# Mutating an antibody Fv against the DNAJC14 J domain

The target was the J domain of human DnaJ homolog subfamily C member 14. The site considered here covered a mostly helical surface and its adjoining loops.

Target sequence: NPFHVLGVEATASDVELKKAYRQLAVMVHPDKNHHPRAEEAFKVLRAAWDIVSNAEKRKEYEMKR

Starting Fv: VH: EVQLVQSGAEVKKPGSSVKVSCKASGGNFSGTIISWVRQAPGQGLEWMGGIVIIIGIPNYAQKFQGRVTITADESTSTAYMELSSLRSEDTAVYYCARGGLLALKLLIWGQGTLVTVSS VL: NFMLTQPHSVSESPGKTVTISCTRSSGDIEDHFVYWYQQRPGSAPTTVIYRDNKRPSGVPDRFSGSIDSSSNSASLTISGLKTEDEADYYCQSDSTSYRDEVFGGGTKLTVL

Backbone model:
Amino acid sequence: NPFHVLGVEATASDVELKKAYRQLAVMVHPDKNHHPRAEEAFKVLRAAWDIVSNAEKRKEYEMKR
Amino acid sequence: EVQLVQSGAEVKKPGSSVKVSCKASGGNFSGTIISWVRQAPGQGLEWMGGIVIIIGIPNYAQKFQGRVTITADESTSTAYMELSSLRSEDTAVYYCARGGLLALKLLIWGQGTLVTVSS
Amino acid sequence: NFMLTQPHSVSESPGKTVTISCTRSSGDIEDHFVYWYQQRPGSAPTTVIYRDNKRPSGVPDRFSGSIDSSSNSASLTISGLKTEDEADYYCQSDSTSYRDEVFGGGTKLTVL
Repeated sequence: NPFHVLGVEATASDVELKKAYRQLAVMVHPDKNHHPRAEEAFKVLRAAWDIVSNAEKRKEYEMKR
Repeated sequence: EVQLVQSGAEVKKPGSSVKVSCKASGGNFSGTIISWVRQAPGQGLEWMGGIVIIIGIPNYAQKFQGRVTITADESTSTAYMELSSLRSEDTAVYYCARGGLLALKLLIWGQGTLVTVSS
Repeated sequence: NFMLTQPHSVSESPGKTVTISCTRSSGDIEDHFVYWYQQRPGSAPTTVIYRDNKRPSGVPDRFSGSIDSSSNSASLTISGLKTEDEADYYCQSDSTSYRDEVFGGGTKLTVL
């Protein structure tokens, strides 16, 4: 559930989604966090963002549910 | 529904360490961030750091880097904050607070743990 | 360094409206979430506003939050003031780099 990964409701606005992604990305980005699990966490975060940041992909995800 | 219950008050000598626990009940512990905030007597709130539970990665305020360790145990839904090399100015109430991964609905606060550092 | 500046104290009469400001010193406030906490004497803080303008369950709708990009500030507005609203109020947002949580200095609200 990409909204759970970003920590927001499924009804979250684009502004809320962007703020959520920006904050989480900094915390786990491999350039800034060398913890072994950071790269894995960033990949999961990025995948969630890719689904919700594009209006067509977000709509497509919601229809498949 | 959701509560954070912290360990009891502690009296410590300068140079020692303290470890405060924060047990969460209700809700999904793994999908949260646990933050640690302290408040010295008569002062405002000061962020110390936090941990994103699902990935187990802590983040520390620069002021406390090197003295604070934040960990979590998902099996017991408990987060911990350990502060080392205590000084008298570390006397404060230490709070844990639970939020979601950014932008989640609300920050739920623990009851606070008084740590007194005196000779 | 980055700061969230609040007035030291505000006061107002019961039934009136008060607004507490929270001004961000660098970076754009609209790029970061703002939270507001109420702390009564001797108690832990409680959240009254999250993600700029949302109220947790149980918080009266006379509490509202807003963002003003032109002044780079957030505001907590409490209408219909009650004596029980007398407390310290803190704003909180993340740093420009998104790494740290930063609290404002706090505002003591007195209801006269």

All structures and binding effects described here were computed rather than measured. Binder residues carry H: or L: for the heavy or light chain and are numbered sequentially along each; target residues have no prefix. Each step was compared with the template, the best design up to then.

## Step 1: H:I57->V

Predicted binding was unaffected by H:I57->V in CDR-H2. Neither the starting Fv nor this variant, one carbon smaller, could be placed reliably on the target.

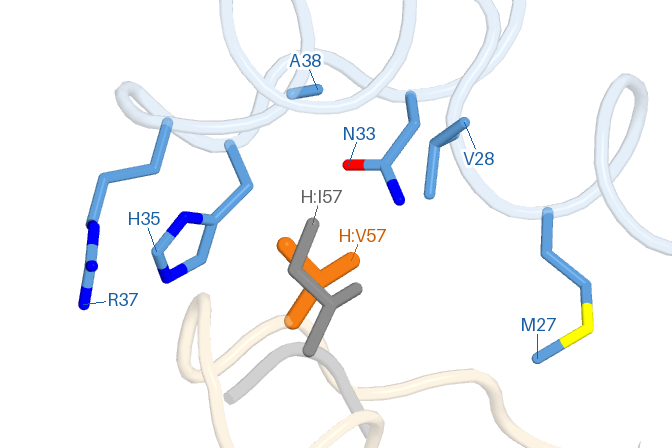
H:I57->V near target V28 and R37, with the old side chain gray, the new one orange and target residues blue. Each close-up shows one of several predicted models, with close polar atoms joined by dashes; a bond that most other predictions lack is treated as absent in the text.

## Step 2: L:D31->Y

Variant L:D31->Y was modelled as equivalent to the template. Exchanging this CDR-L1 acid for an aromatic ring left the docking uncertain.

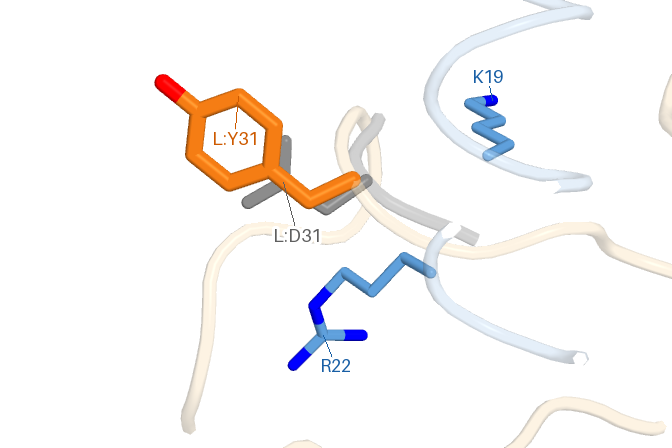
L:D31->Y with target K19 and R22.

## Step 3: H:I55->F + H:I57->V + L:R99->F

Once H:I55->F + H:I57->V + L:R99->F was introduced, the Fv became a slightly tighter predicted binder, and the new template. A credible pose emerged. In CDR-H2, H:F55 lay against A41 and V44 and made a backbone hydrogen bond to R37, while H:V57 met V28 and R37. In CDR-L3, L:F99 rested on K32 and N33.

The rings plausibly supplied broader packing surfaces. The valine had done nothing alone, but neither phenylalanine was tried separately, so the credit belonged to the set.

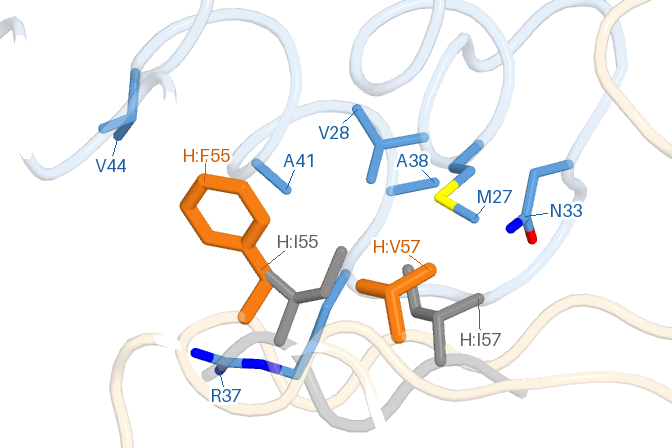
H:I55->F and H:I57->V with target V28, R37, A41 and V44.

## Step 4: L:D31->E + L:R51->K + L:Y98->N

With L:D31->E + L:R51->K + L:Y98->N, computed binding was about unchanged, and the template stayed. L:D31 had formed a salt bridge with R22, L:R51 in CDR-L2 had paired with E9 and E16, and L:Y98 had grazed V26. Although the charges were conserved, the new pose was too uncertain to interpret.

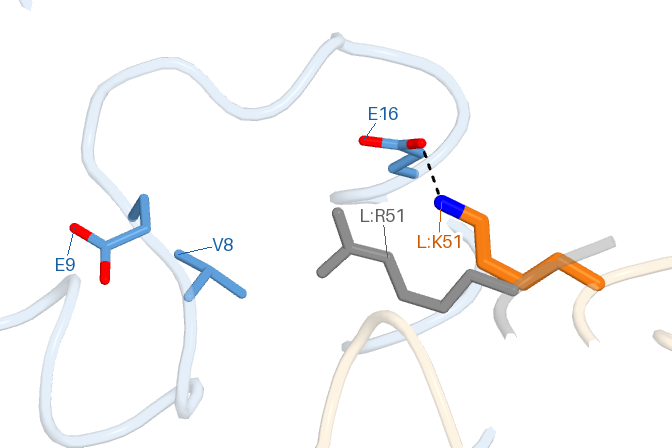
L:R51->K with target V8, E9 and E16.

## Step 5: H:L101->Q

Variant H:L101->Q matched the template in the predictions and was not kept. The CDR-H3 leucine had shared a main-chain hydrogen bond with G7. Glutamine instead bonded to H4 and the backbone of H4 and V5. Meanwhile H:I33 and H:V52 lost their packing on M27, which may have offset the new bonds.

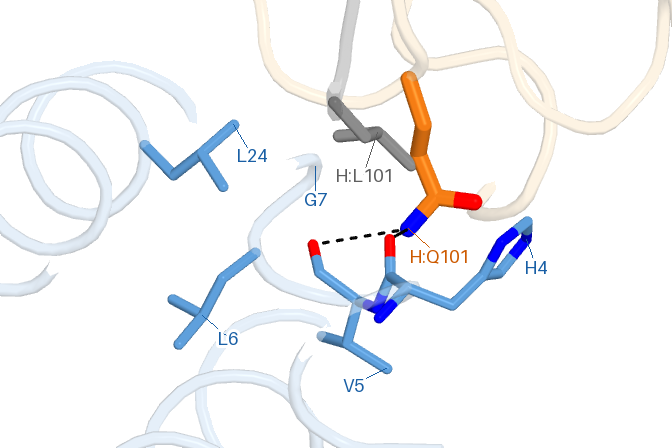
H:L101->Q with target H4, V5 and G7.

## Step 6: L:D52->Q + L:Y98->F + L:E101->Q

After L:D52->Q + L:Y98->F + L:E101->Q, predicted binding was neither tighter nor weaker, so the template remained. Neutralizing the acids removed the L:D52 salt bridge to K19 and the L:E101 hydrogen bond to Q23, while L:F98 reached M27. Added packing perhaps balanced the polar losses.

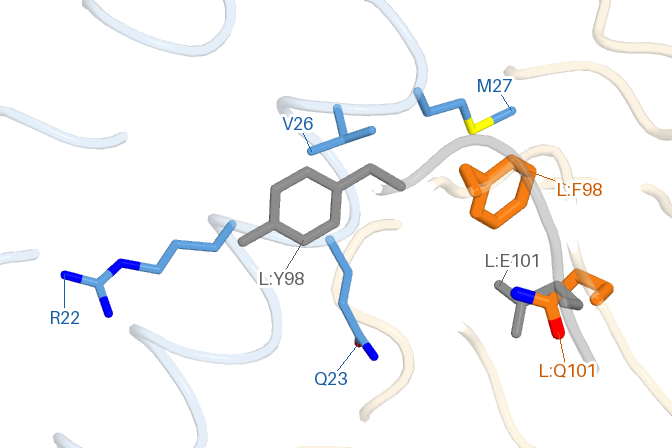
L:Y98->F and L:E101->Q with target Q23, V26 and M27.

## Step 7: L:D31->Y + L:S97->L + L:E101->S

Modelled binding was essentially unaffected by L:D31->Y + L:S97->L + L:E101->S, which was set aside. These mutations replaced the acidic partners of R22 and Q23 and a serine that brushed V26 and K32. No dependable pose showed what the replacements did.

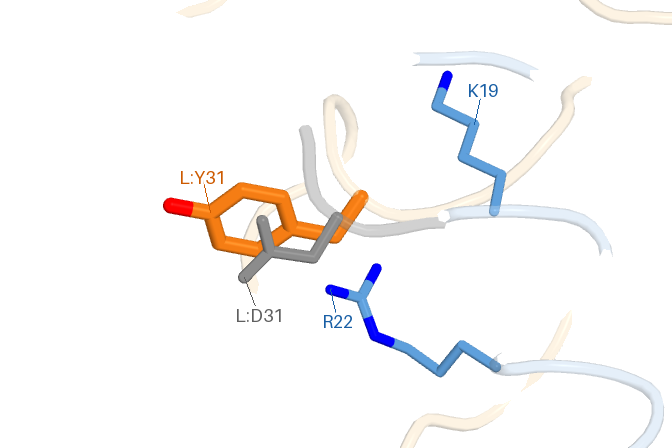
L:D31->Y beside target K19 and R22.

## Step 8: L:Y98->V

Variant L:Y98->V was predicted to bind like the template and was not adopted. Both side chains only skimmed V26, suggesting that the ring had contributed little.

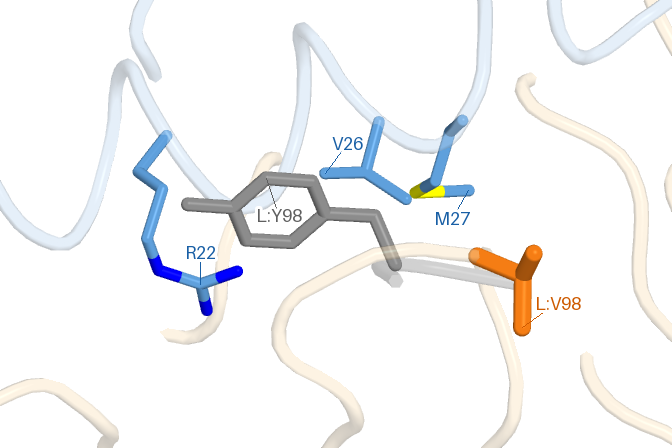
L:Y98->V with target R22, V26 and M27.

## Step 9: H:V52->F

Once H:V52->F was introduced, the Fv became a tighter predicted binder and took over as template. Valine at this CDR-H2 position had reached only M27, whereas phenylalanine spanned M27, V28 and L45. The larger ring probably covered this hydrophobic patch more completely, shielding more of it from water.

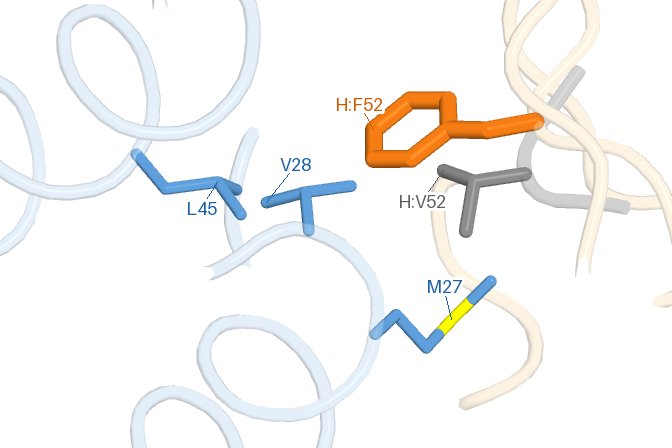
H:V52->F with target M27, V28 and L45.

## Step 10: H:F52->L + L:D31->E + L:F99->G

The combination H:F52->L + L:D31->E + L:F99->G left computed binding about the same and was not retained. H:L52 held only M27, and glycine gave up most of the packing that L:F99 now made on V26 and M27. However, L:E31 formed a salt bridge with R22, which the shorter aspartate scarcely reached in this template. That bridge and new CDR-H3 contacts may have compensated.

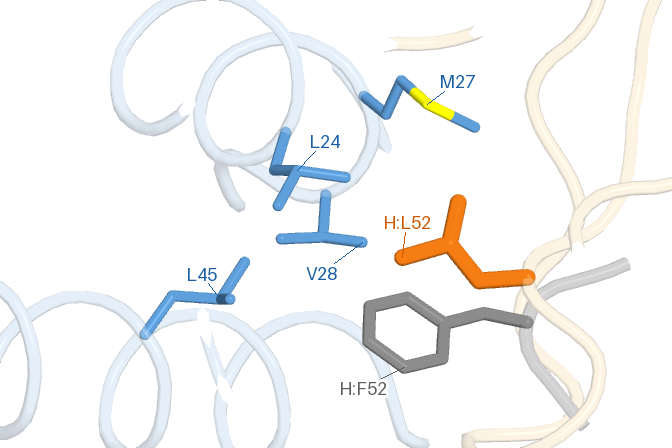
H:F52->L with target L24, M27, V28 and L45.

## Step 11: H:A103->G

Variant H:A103->G behaved as an equivalent binder in the model, leaving the template in place. Neither residue contacted the target consistently. Elsewhere, H:L101 gained contacts with Q23 and M27 while H:F52 lost L45, with no evident net effect.

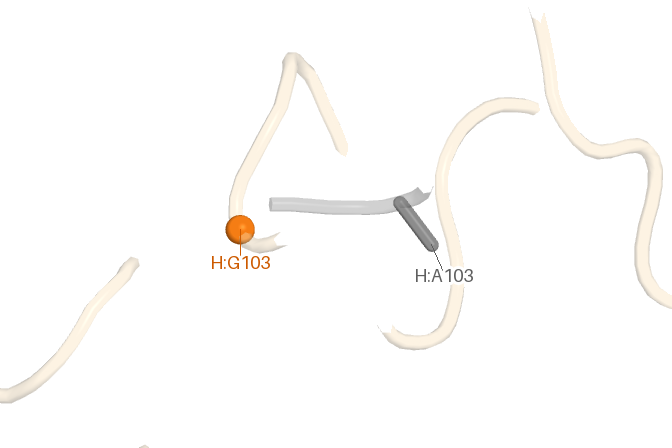
H:A103->G with the old binder laid onto the new pose and no target residue near enough to draw.

## Step 12: H:F52->L

With H:F52->L introduced alone, the Fv became a weaker predicted binder, so phenylalanine stayed. Leucine touched L24 and M27 but let go of V28 and L45, and CDR-L1 lost contacts with E16 and K19. Valine and leucine had now both fallen short of the ring, supporting the idea that the accompanying mutations in step 10 masked a cost.

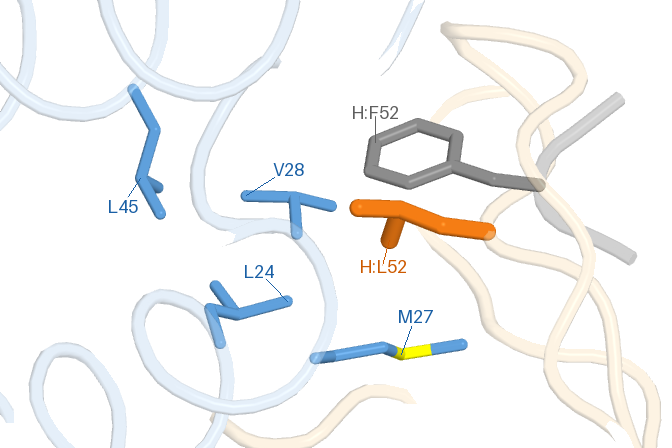
H:F52->L amid target L24, M27, V28 and L45.

## Step 13: L:D94->S

Predicted binding was enhanced by L:D94->S, which entered the template. The CDR-L3 aspartate had pressed against Q23, whereas serine only grazed Q23 and V26. The gains appeared on the heavy chain: H:N59 hydrogen-bonded to K32 and the V26 backbone, and the H:Y60 backbone bonded to K32.

Burying a carboxylate without a countercharge is costly, so a small neutral residue may have eased that penalty and let the Fv settle differently.

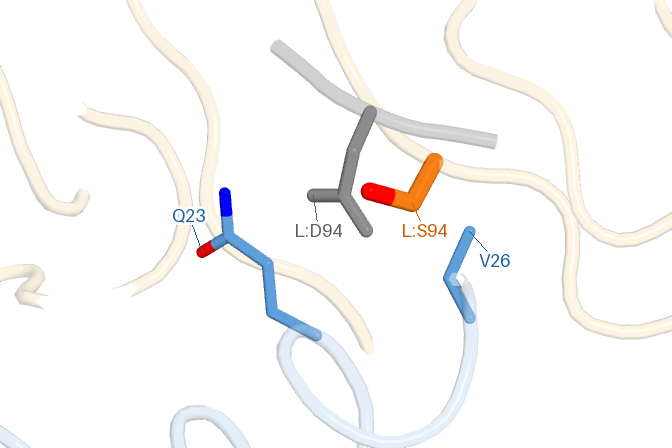
L:D94->S with target Q23 and V26.

## Step 14: H:G31->D

Variant H:G31->D was modelled as a probably compromised binder and was dropped. The CDR-H1 glycine had made no persistent contact, while aspartate packed against H4 and hydrogen-bonded to it. Yet H:N59 lost its bonds to V26 and K32, and H:V57 left H35, possibly outweighing the local gain.

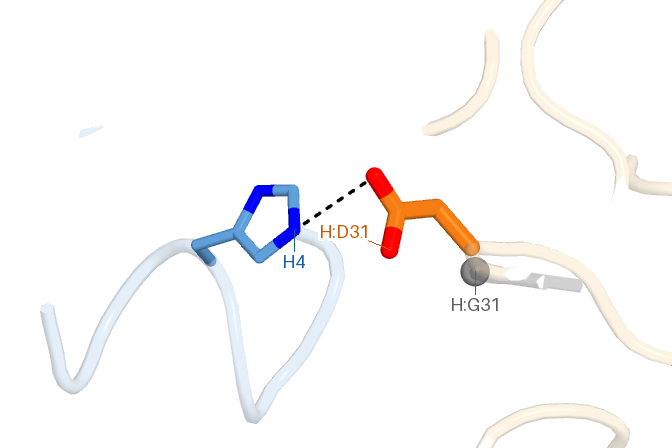
H:G31->D with target H4.

## Step 15: H:K105->A

Once H:K105->A was introduced, predicted binding weakened, and lysine was retained. Neither residue engaged the target steadily, so direct contacts did not explain the result. The same H:N59 and H:V57 contacts disappeared, perhaps because a change in CDR-H3 shifted the whole Fv.

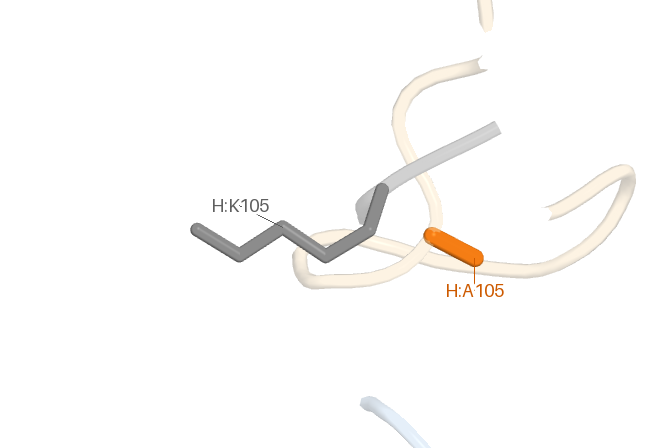
H:K105->A, with no target residue close enough to show.

## Step 16: L:R51->Y

Computed binding was diminished by L:R51->Y, and the template stood. Arginine had formed salt bridges with E9 and E16; tyrosine offered just a hydrogen bond to the G7 backbone. The H:N59 and H:Y60 hydrogen bonds also went. Positive charge seemed to matter here, consistent with lysine being tolerated within the step 4 combination.

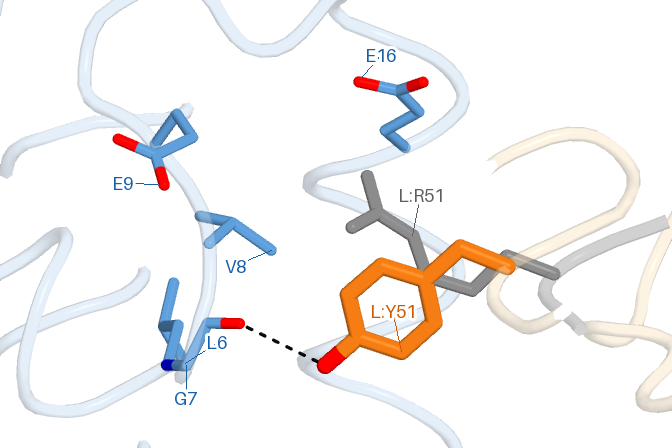
L:R51->Y with target G7, E9 and E16.

## The final design and what the target favored

The best design came from step 13 and carried H:V52->F + H:I55->F + H:I57->V + L:D94->S + L:R99->F. It was predicted to bind far better than the start, with moderate confidence in its interface.

Final Fv: VH: EVQLVQSGAEVKKPGSSVKVSCKASGGNFSGTIISWVRQAPGQGLEWMGGIFIIFGVPNYAQKFQGRVTITADESTSTAYMELSSLRSEDTAVYYCARGGLLALKLLIWGQGTLVTVSS VL: NFMLTQPHSVSESPGKTVTISCTRSSGDIEDHFVYWYQQRPGSAPTTVIYRDNKRPSGVPDRFSGSIDSSSNSASLTISGLKTEDEADYYCQSSSTSYFDEVFGGGTKLTVL

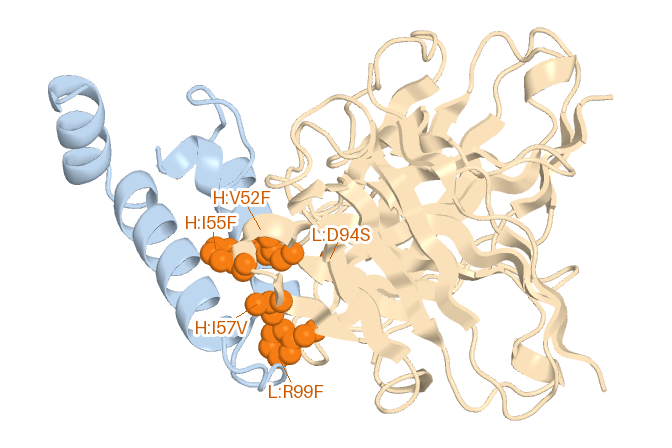
The whole final complex, with the target pale blue, the binder pale orange and side chains that differ from the start as orange spheres.

The predictions favored a hydrophobic CDR-H2: an aromatic H:F52 over L24, M27 and L45, H:F55 on A41 and V44, and H:V57 among V28, H35, R37 and A38. Of these, only H:F52 showed a benefit in isolation. Nearby, K32 was held by hydrogen bonds from H:N59 and the H:Y60 backbone, packing from L:F99 and a salt bridge from L:D100.

On the light chain, the favored design matched charges, setting L:R51 against E9 and E16, L:K54 against E16 and L:D52 against K19, although that last pair was lost without net cost in one combination. L:F33 and L:Y35 added aromatic packing along the helix from E16 to Q23, with small, neutral L:S94 alongside.

The predictions argued against shrinking H:F52 to an aliphatic residue, replacing L:R51 with tyrosine, truncating H:K105, restoring aspartate at L:S94 and, less certainly, putting an acid at H:G31.